Mutations at the interface of a minibinder with an acetolactate synthase small subunit

The starting design was a 92-residue minibinder that laid two helices against the acetolactate synthase small subunit of Celerinatantimonas.

Target sequence, possibly a single domain: MNQHTFEMQTRSAPEVLERILRVTRHRGFTVKSMQMDELGSEQAIRIRFTVCSERSISLLFNQLNKLIDVAQINELCNDQQQKWA

Starting binder: MDDDEDFDDFDEDDLQEYKLALKAMAQLMRRKKRRYKRRIFELKENATNEEDREKADEEKRRFVRMVRSFVRFILEFAERFAERRRRRRRNS

In silico complex, binder last:
């Protein structure tokens, strides 16, 4: 079972958050942790979440990329995880 | 339309996801509350005239609006989660 961490910028809206979780579960991924941070005063948020599954992460990444309210979705590697605190 | 894919057996996974999201929201709210309270305190400590006190009052109003927005956020999120659960229960 492998863990993957994503970071994305979304509109600060509960329907977007619920949709992200719904897609994640529907694709067979388990959410292990979630963090949220506000991007200044623009009412956008940054979401970082860690998921695990034995399934290919590309299944989840492709589905999340289709969401209109999700921008700049990136999988974090070790170097990028150290830069965000 | 694949209702069978929505008929997953693990309601406990849904509950865990819900709890993790609420935890993340609570942590964000705690950070925002701390920033607002600190700024309000600093504005009051440094106030020397009525205009300075009005800045503190404006920040208090922003704090109240932020709290209301967060409560609305939670309630709307909870409604979507409850609707998803009703749909799964009906298909059981």
């Amino acid at each position: 079972m492998n863990q993957h961490t994503f970071e994305m910028q979304t509109r600060s809206a509960p329907e977007v958050l619920e949709r992200i979780l719904r897609v994640t579960r529907h694709r067979g991924f388990t959410v292990k942790s979630m963090q949220m941070d506000e991007l200044g005063s623009e009412q956008a948020i940054r979401i970082r979440f860690t998921v695990c599954s034995e399934r290919s992460i590309s299944l989840l990444f492709n589905q999340l990329n289709k969401l209109i309210d999700v921008a700049q979705i990136n999988e974090l590697c070790n170097d990028q995880q150290q830069k965000w605190a | 339309m694949d209702d069978d894919e929505d008929f997953d057996d693990f309601d406990e996974d849904d509950l865990q996801e819900y709890k993790l999201a609420l935890k993340a929201m609570a942590q964000l709210m705690r950070r925002k509350k701390r920033r607002y309270k600190r700024r309000i305190f600093e504005l009051k400590e440094n106030a020397t005239n009525e205009e300075d006190r009005e800045k503190a009052d404006e920040e208090k109003r922003r704090f109240v609006r932020m709290v209301r927005s967060f409560v609305r956020f939670i309630l709307e999120f909870a409604e979507r989660f409850a609707e998803r659960r009703r749909r799964r229960r009906r298909n059981s």

The first helix ran along a target strand, from Val31 to the adjoining loop residue Glu38. The second covered target Ser12, Ala13 and the helix beginning at Pro14. All structures were predicted, and each effect came from comparing modelled interfaces rather than from measurement. Every variant was made from the best design so far, called the template.

L28R replaced a first-helix leucine that rested on target Met36 and Asp37. With this mutation, the complex was predicted to form far less readily. No reliable pose emerged, possibly because a long, charged side chain suited the nonpolar surface of target Met36 poorly.

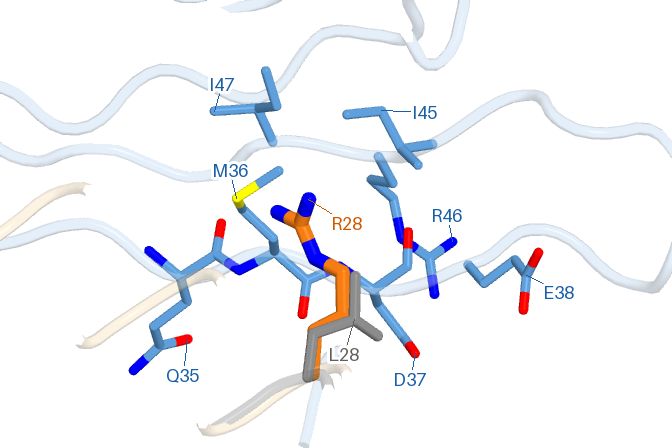
L28R, laid onto the template's pose, near target Gln35 to Glu38 and Ile45 to Ile47, with the old side chain gray, the new one orange and target residues blue. Here and below, any dashes link polar atoms that lie close in one sampled model; a bond that most other predictions lack is treated as absent in the text.

L20K altered a first-helix leucine lying across target Val31, Lys32 and Ser33. The computed binding verdict was neutral. The lysine touched Val31 and hydrogen-bonded to its backbone, while the binder's N-terminal region gained contacts with target Arg25 and His26. These gains may have offset the lost packing.

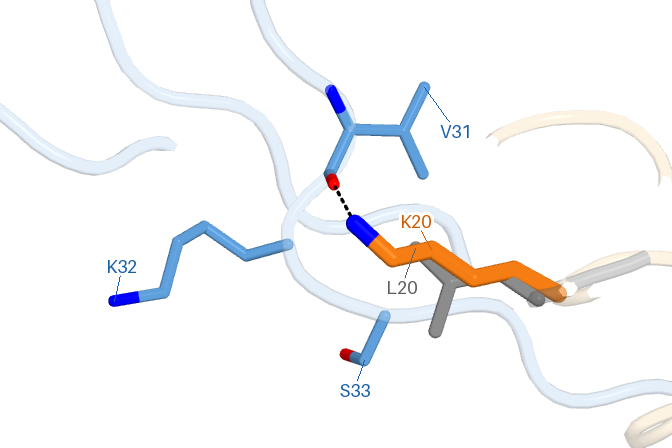
L20K beside target Val31, Lys32 and Ser33.

K32R exchanged a first-helix lysine that formed a salt bridge with target Glu38. The change was predicted to enhance affinity, and the variant became the template. Arginine kept the bridge and also hydrogen-bonded to the backbone of target Glu42, suggesting that its broader charged group engaged more of this acidic loop.

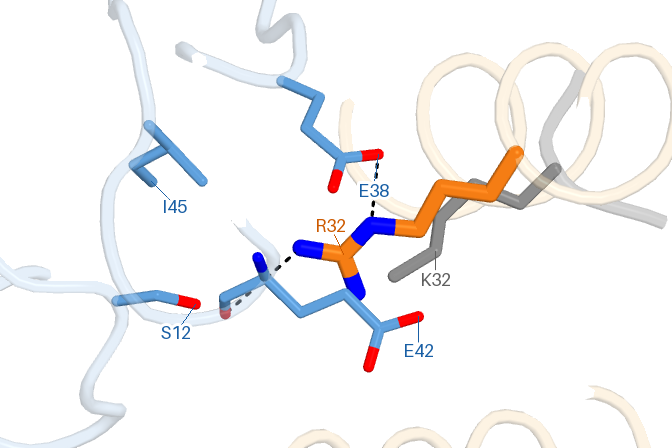
K32R with target Ser12, Glu38, Glu42 and Ile45.

E76K reversed the charge of a second-helix glutamate that sat against target Pro14. It appeared strongly unfavorable to modelled binding. The pose shifted, the lysine met target Glu18, and binder Phe73 and Phe77 lost contact with target Ala13 and Leu17, respectively. Disturbed packing may have outweighed any attraction to the nearby acidic residues.

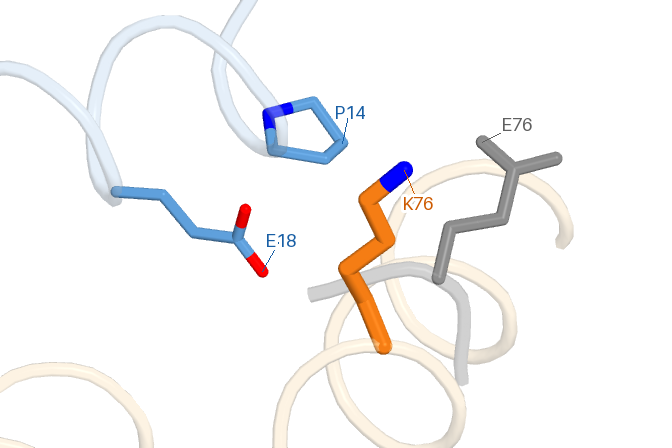
E76K near target Pro14 and Glu18.

The next variant combined L20I, L28V and R84H. Binder Leu20 had touched target Val31 to Ser33, Leu28 had covered target Met36 to Glu38, and Arg84 had paired with target Glu18. The complex was expected to form much less readily. Ile20 added target Met34, but Val28 retained only Met36 and His84 lost the salt bridge. Shorter reach was a plausible cause, although no mutation was isolated.

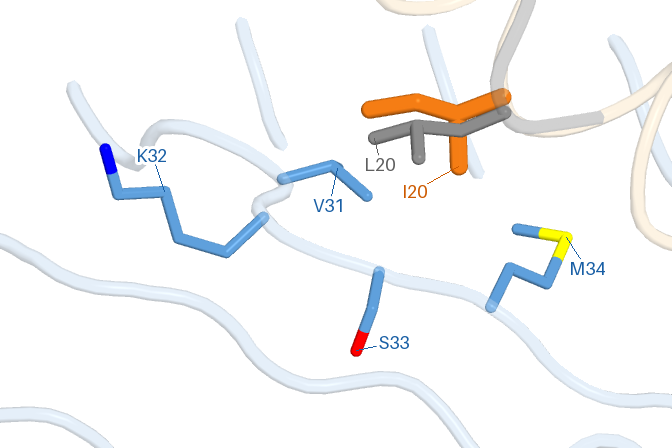
L20I along target Val31 to Met34.

R80S shortened a second-helix arginine lying against target Glu15 and Glu18. The predicted verdict on binding was unfavorable. Serine only grazed Glu18, so this acidic patch probably preferred a long, positive side chain.

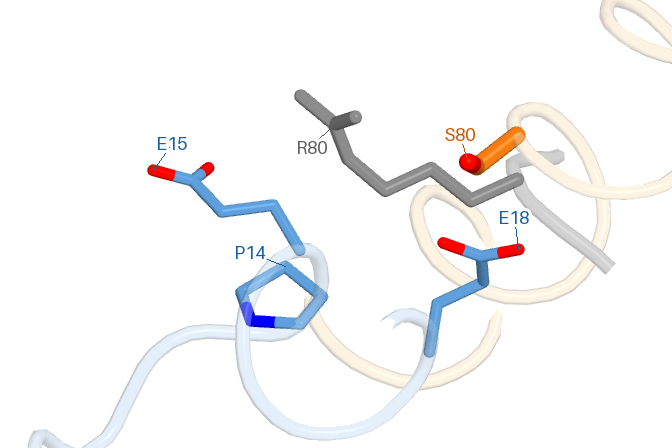
R80S with target Pro14, Glu15 and Glu18.

R31L replaced a first-helix arginine that hydrogen-bonded to the backbones of target Met36 and Trp84. It was computed to reduce affinity. Leucine merely brushed target Asp37, and its side chain's inability to donate hydrogen bonds likely explained the decline.

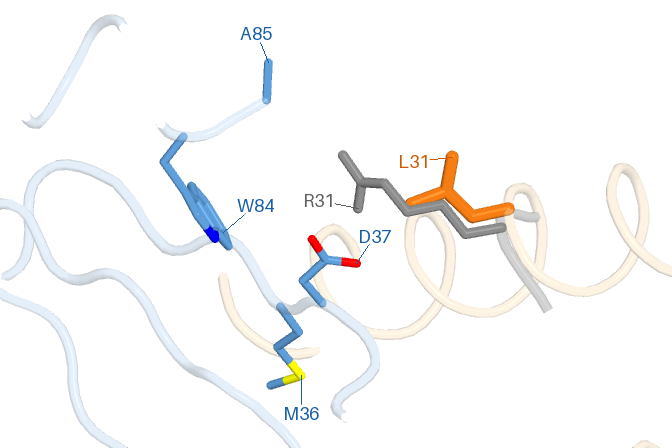
R31L among target Met36, Asp37, Trp84 and Ala85.

M25D, R35W and R80L came together. Binder Met25 had contacted target Met36, Arg35 had paired with target Glu38, and Arg80 had touched target Glu15 and Glu18. The set seemed highly unfavorable to predicted binding, and the binder could not be placed with confidence. Adding charge at a nonpolar contact and removing it beside acidic residues could both have contributed.

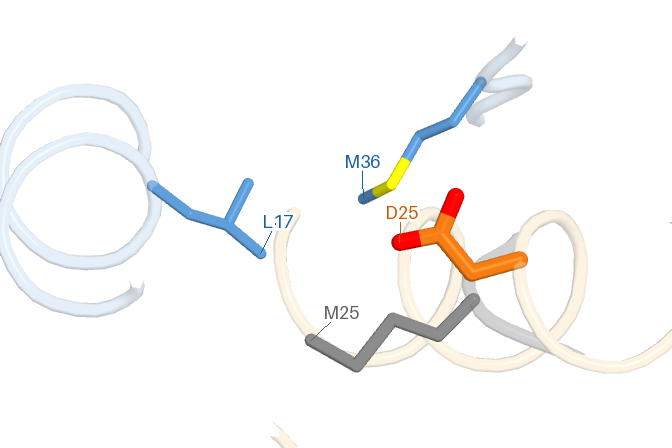
M25D, overlaid on the template's pose, near target Leu17 and Met36.

D11V replaced a first-helix aspartate that formed a salt bridge with target Arg25. The complex was predicted to form about as readily as before, and the template was kept. Valine made no lasting contact, suggesting that this bridge contributed little.

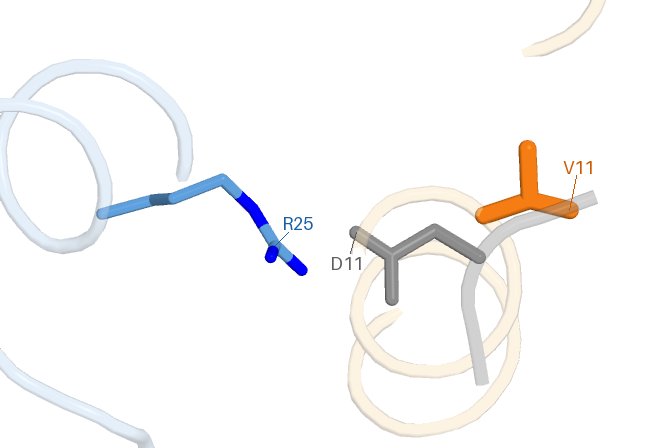
D11V and target Arg25.

Another variant carried D9N, R32V and M66Y. Binder Asp9 had no stable partner, Arg32 engaged target Glu38 and Glu42, and Met66, on the second helix, touched Glu42. The modelled binding verdict was favorable, and all three mutations entered the template. Asn9 remained free, Val32 rested against Glu38, and Tyr66 lightly touched target Glu38, Ser41 and Glu42. Elsewhere, binder Arg80 gained a salt bridge with target Glu18, and Phe77 traded target Leu21 for Pro14. No single mutation could be credited, but the salt bridge at position 32 was dispensable in this combination.

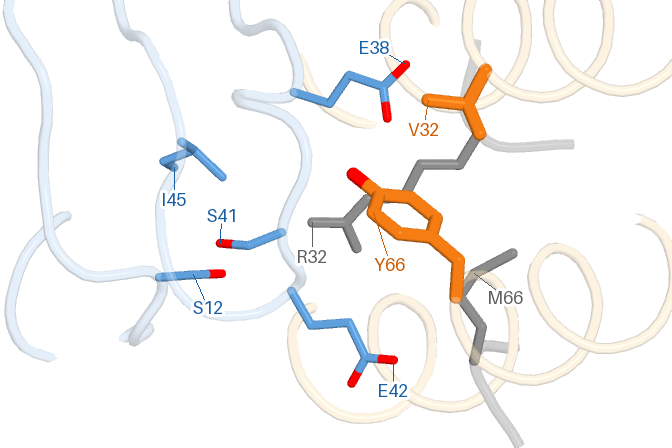
R32V and M66Y around target Glu38, Ser41 and Glu42.

D11F, A21I and S69Q were then introduced. Binder Asp11 now lacked a steady contact, Ala21 sat on target Met34, and Ser69 skimmed target Glu42. Together they were predicted to lower affinity. Ile21 additionally reached target Leu17 and Leu21, while the other two gained nothing. The contacts did not explain the decline, though crowding at position 21 was conceivable.

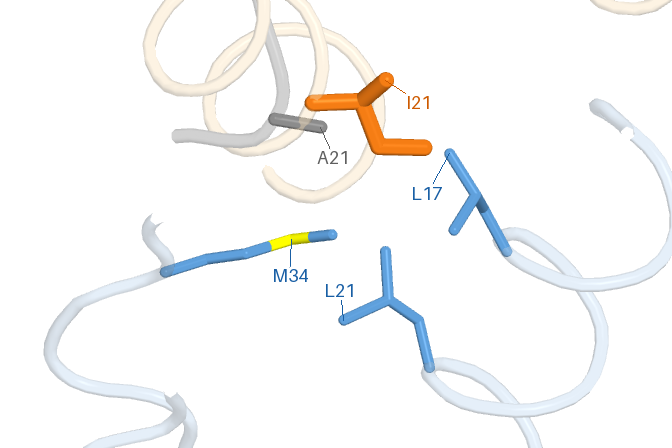
A21I facing target Leu17, Leu21 and Met34.

F73K replaced a second-helix ring that covered target Ser12, Ala13 and Pro14. In the template, it appeared very unfavorable to computed binding. Lysine kept only Pro14, the pose moved, and binder Glu76, Phe77 and Arg80 each lost contacts. The flat, nonpolar ring had probably helped seat this helix.

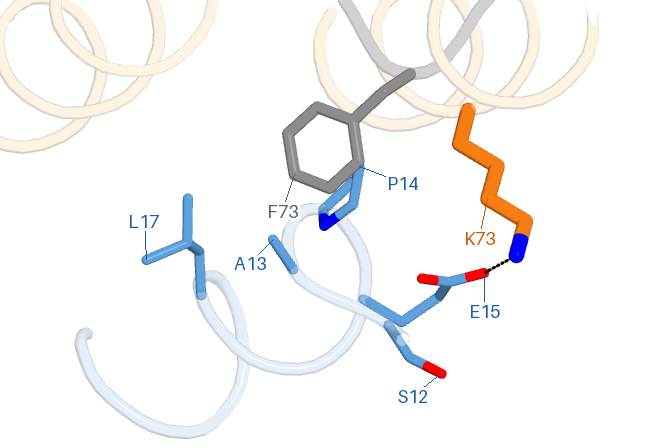
F73K beside target Ser12 to Glu15 and Leu17.

D14N, F77I and R80H were made jointly. Binder Asp14 and Arg80 had formed salt bridges with target Arg25 and Glu18, respectively, and Phe77 had lain on target Pro14 and Leu17. The complex was expected to form far less readily. Both bridges disappeared and Ile77 reached only Pro14, so lost charge pairing, reduced packing or both could have been responsible.

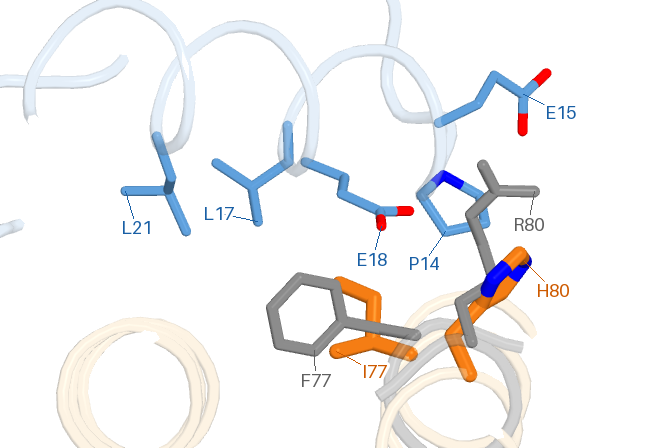
R80H and F77I with target Pro14, Glu15, Leu17, Glu18 and Leu21.

Y66H changed the tyrosine that grazed target Glu38, Ser41 and Glu42. The predicted binding verdict was neutral, and tyrosine was retained. Histidine hydrogen-bonded to Glu38 and leaned on Glu42, but the new bond may only have replaced similar bonds to water.

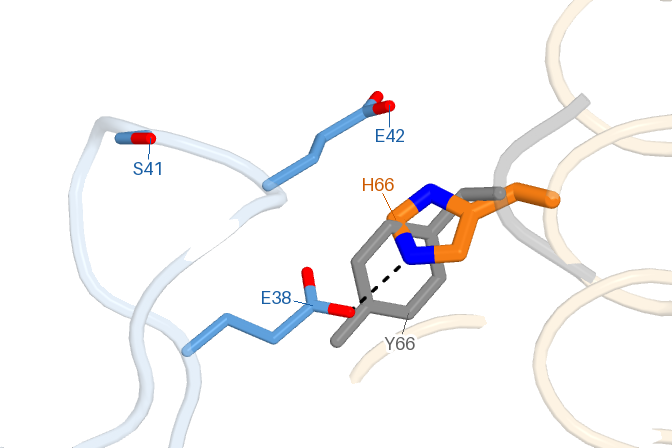
Y66H near target Glu38, Ser41 and Glu42.

A21S added a hydroxyl to the first-helix alanine resting on target Met34. This was computed to reduce affinity sharply, and no dependable pose was found. A polar group was probably costly to bury against this nonpolar patch.

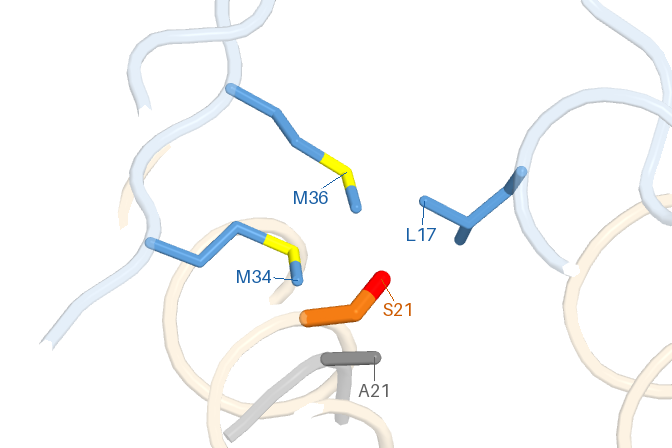
A21S, placed in the template's pose, with target Leu17, Met34 and Met36.

R84W replaced a second-helix arginine that lay near the like charge of target Arg22. It seemed strongly unfavorable to predicted binding. Tryptophan found no steady partner, and the contact changes did not account for so large a decline. Arg84 had paired with target Glu18 in earlier templates, so its charge may still have mattered.

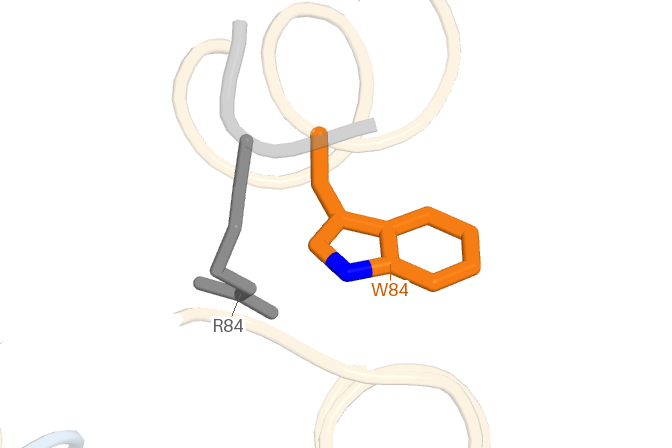
R84W, with the template laid onto the variant's pose.

D13A trimmed a first-helix aspartate that lay against target Arg25. The mutation was predicted to enhance affinity and was carried forward. Alanine kept that contact, while binder Glu17 gained target Leu21 and Leu28 gained target Ile45. Alanine favors helices, and removing one charge from a very acidic stretch may have helped this helix settle.

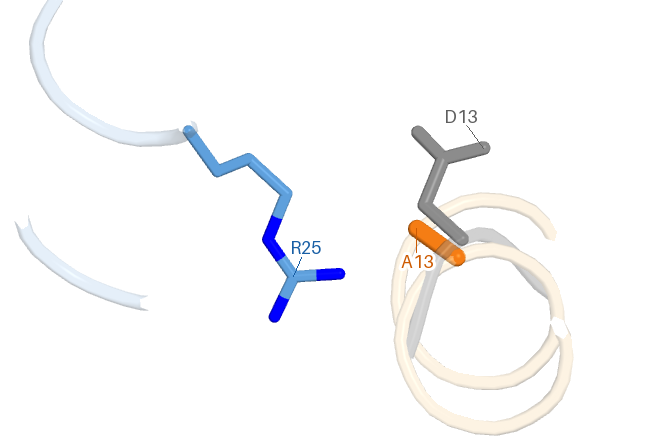
D13A beside target Arg25.

This variant was the best overall. It differed from the start by D9N, D13A, K32V and M66Y, had a confidently modelled interface, and was predicted to bind far better.

Final binder: MDDDEDFDNFDEADLQEYKLALKAMAQLMRRVKRRYKRRIFELKENATNEEDREKADEEKRRFVRYVRSFVRFILEFAERFAERRRRRRRNS

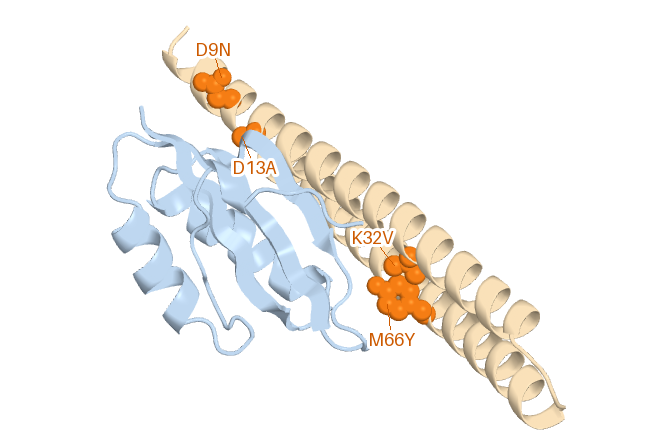
The final complex, with the target pale blue, the binder pale orange and side chains that differ from the start as orange spheres.

The predictions favored a first helix with a nonpolar face toward target Met34 and Met36: small alanines at binder positions 21 and 24, followed by Met25 and Leu28. Beside these, binder Arg31 supplied a hydrogen bond to the target backbone, and Arg35 paired with target Asp37 and Glu38. Near target Arg25, alanine was preferred to aspartate at position 13, while Asp14 and Glu17 provided the salt bridges. On the second helix, the favored arrangement placed aromatic Phe73 and Phe77 around target Pro14, retained Glu76, and directed Arg80 and Arg84 toward target Glu18. Binder positions 11, 20, 32 and 66 tolerated some change. The predictions argued against polar or charged replacements at 21, 28 and 73, charge reversal at 76, and loss of the arginines at 31, 80 and 84.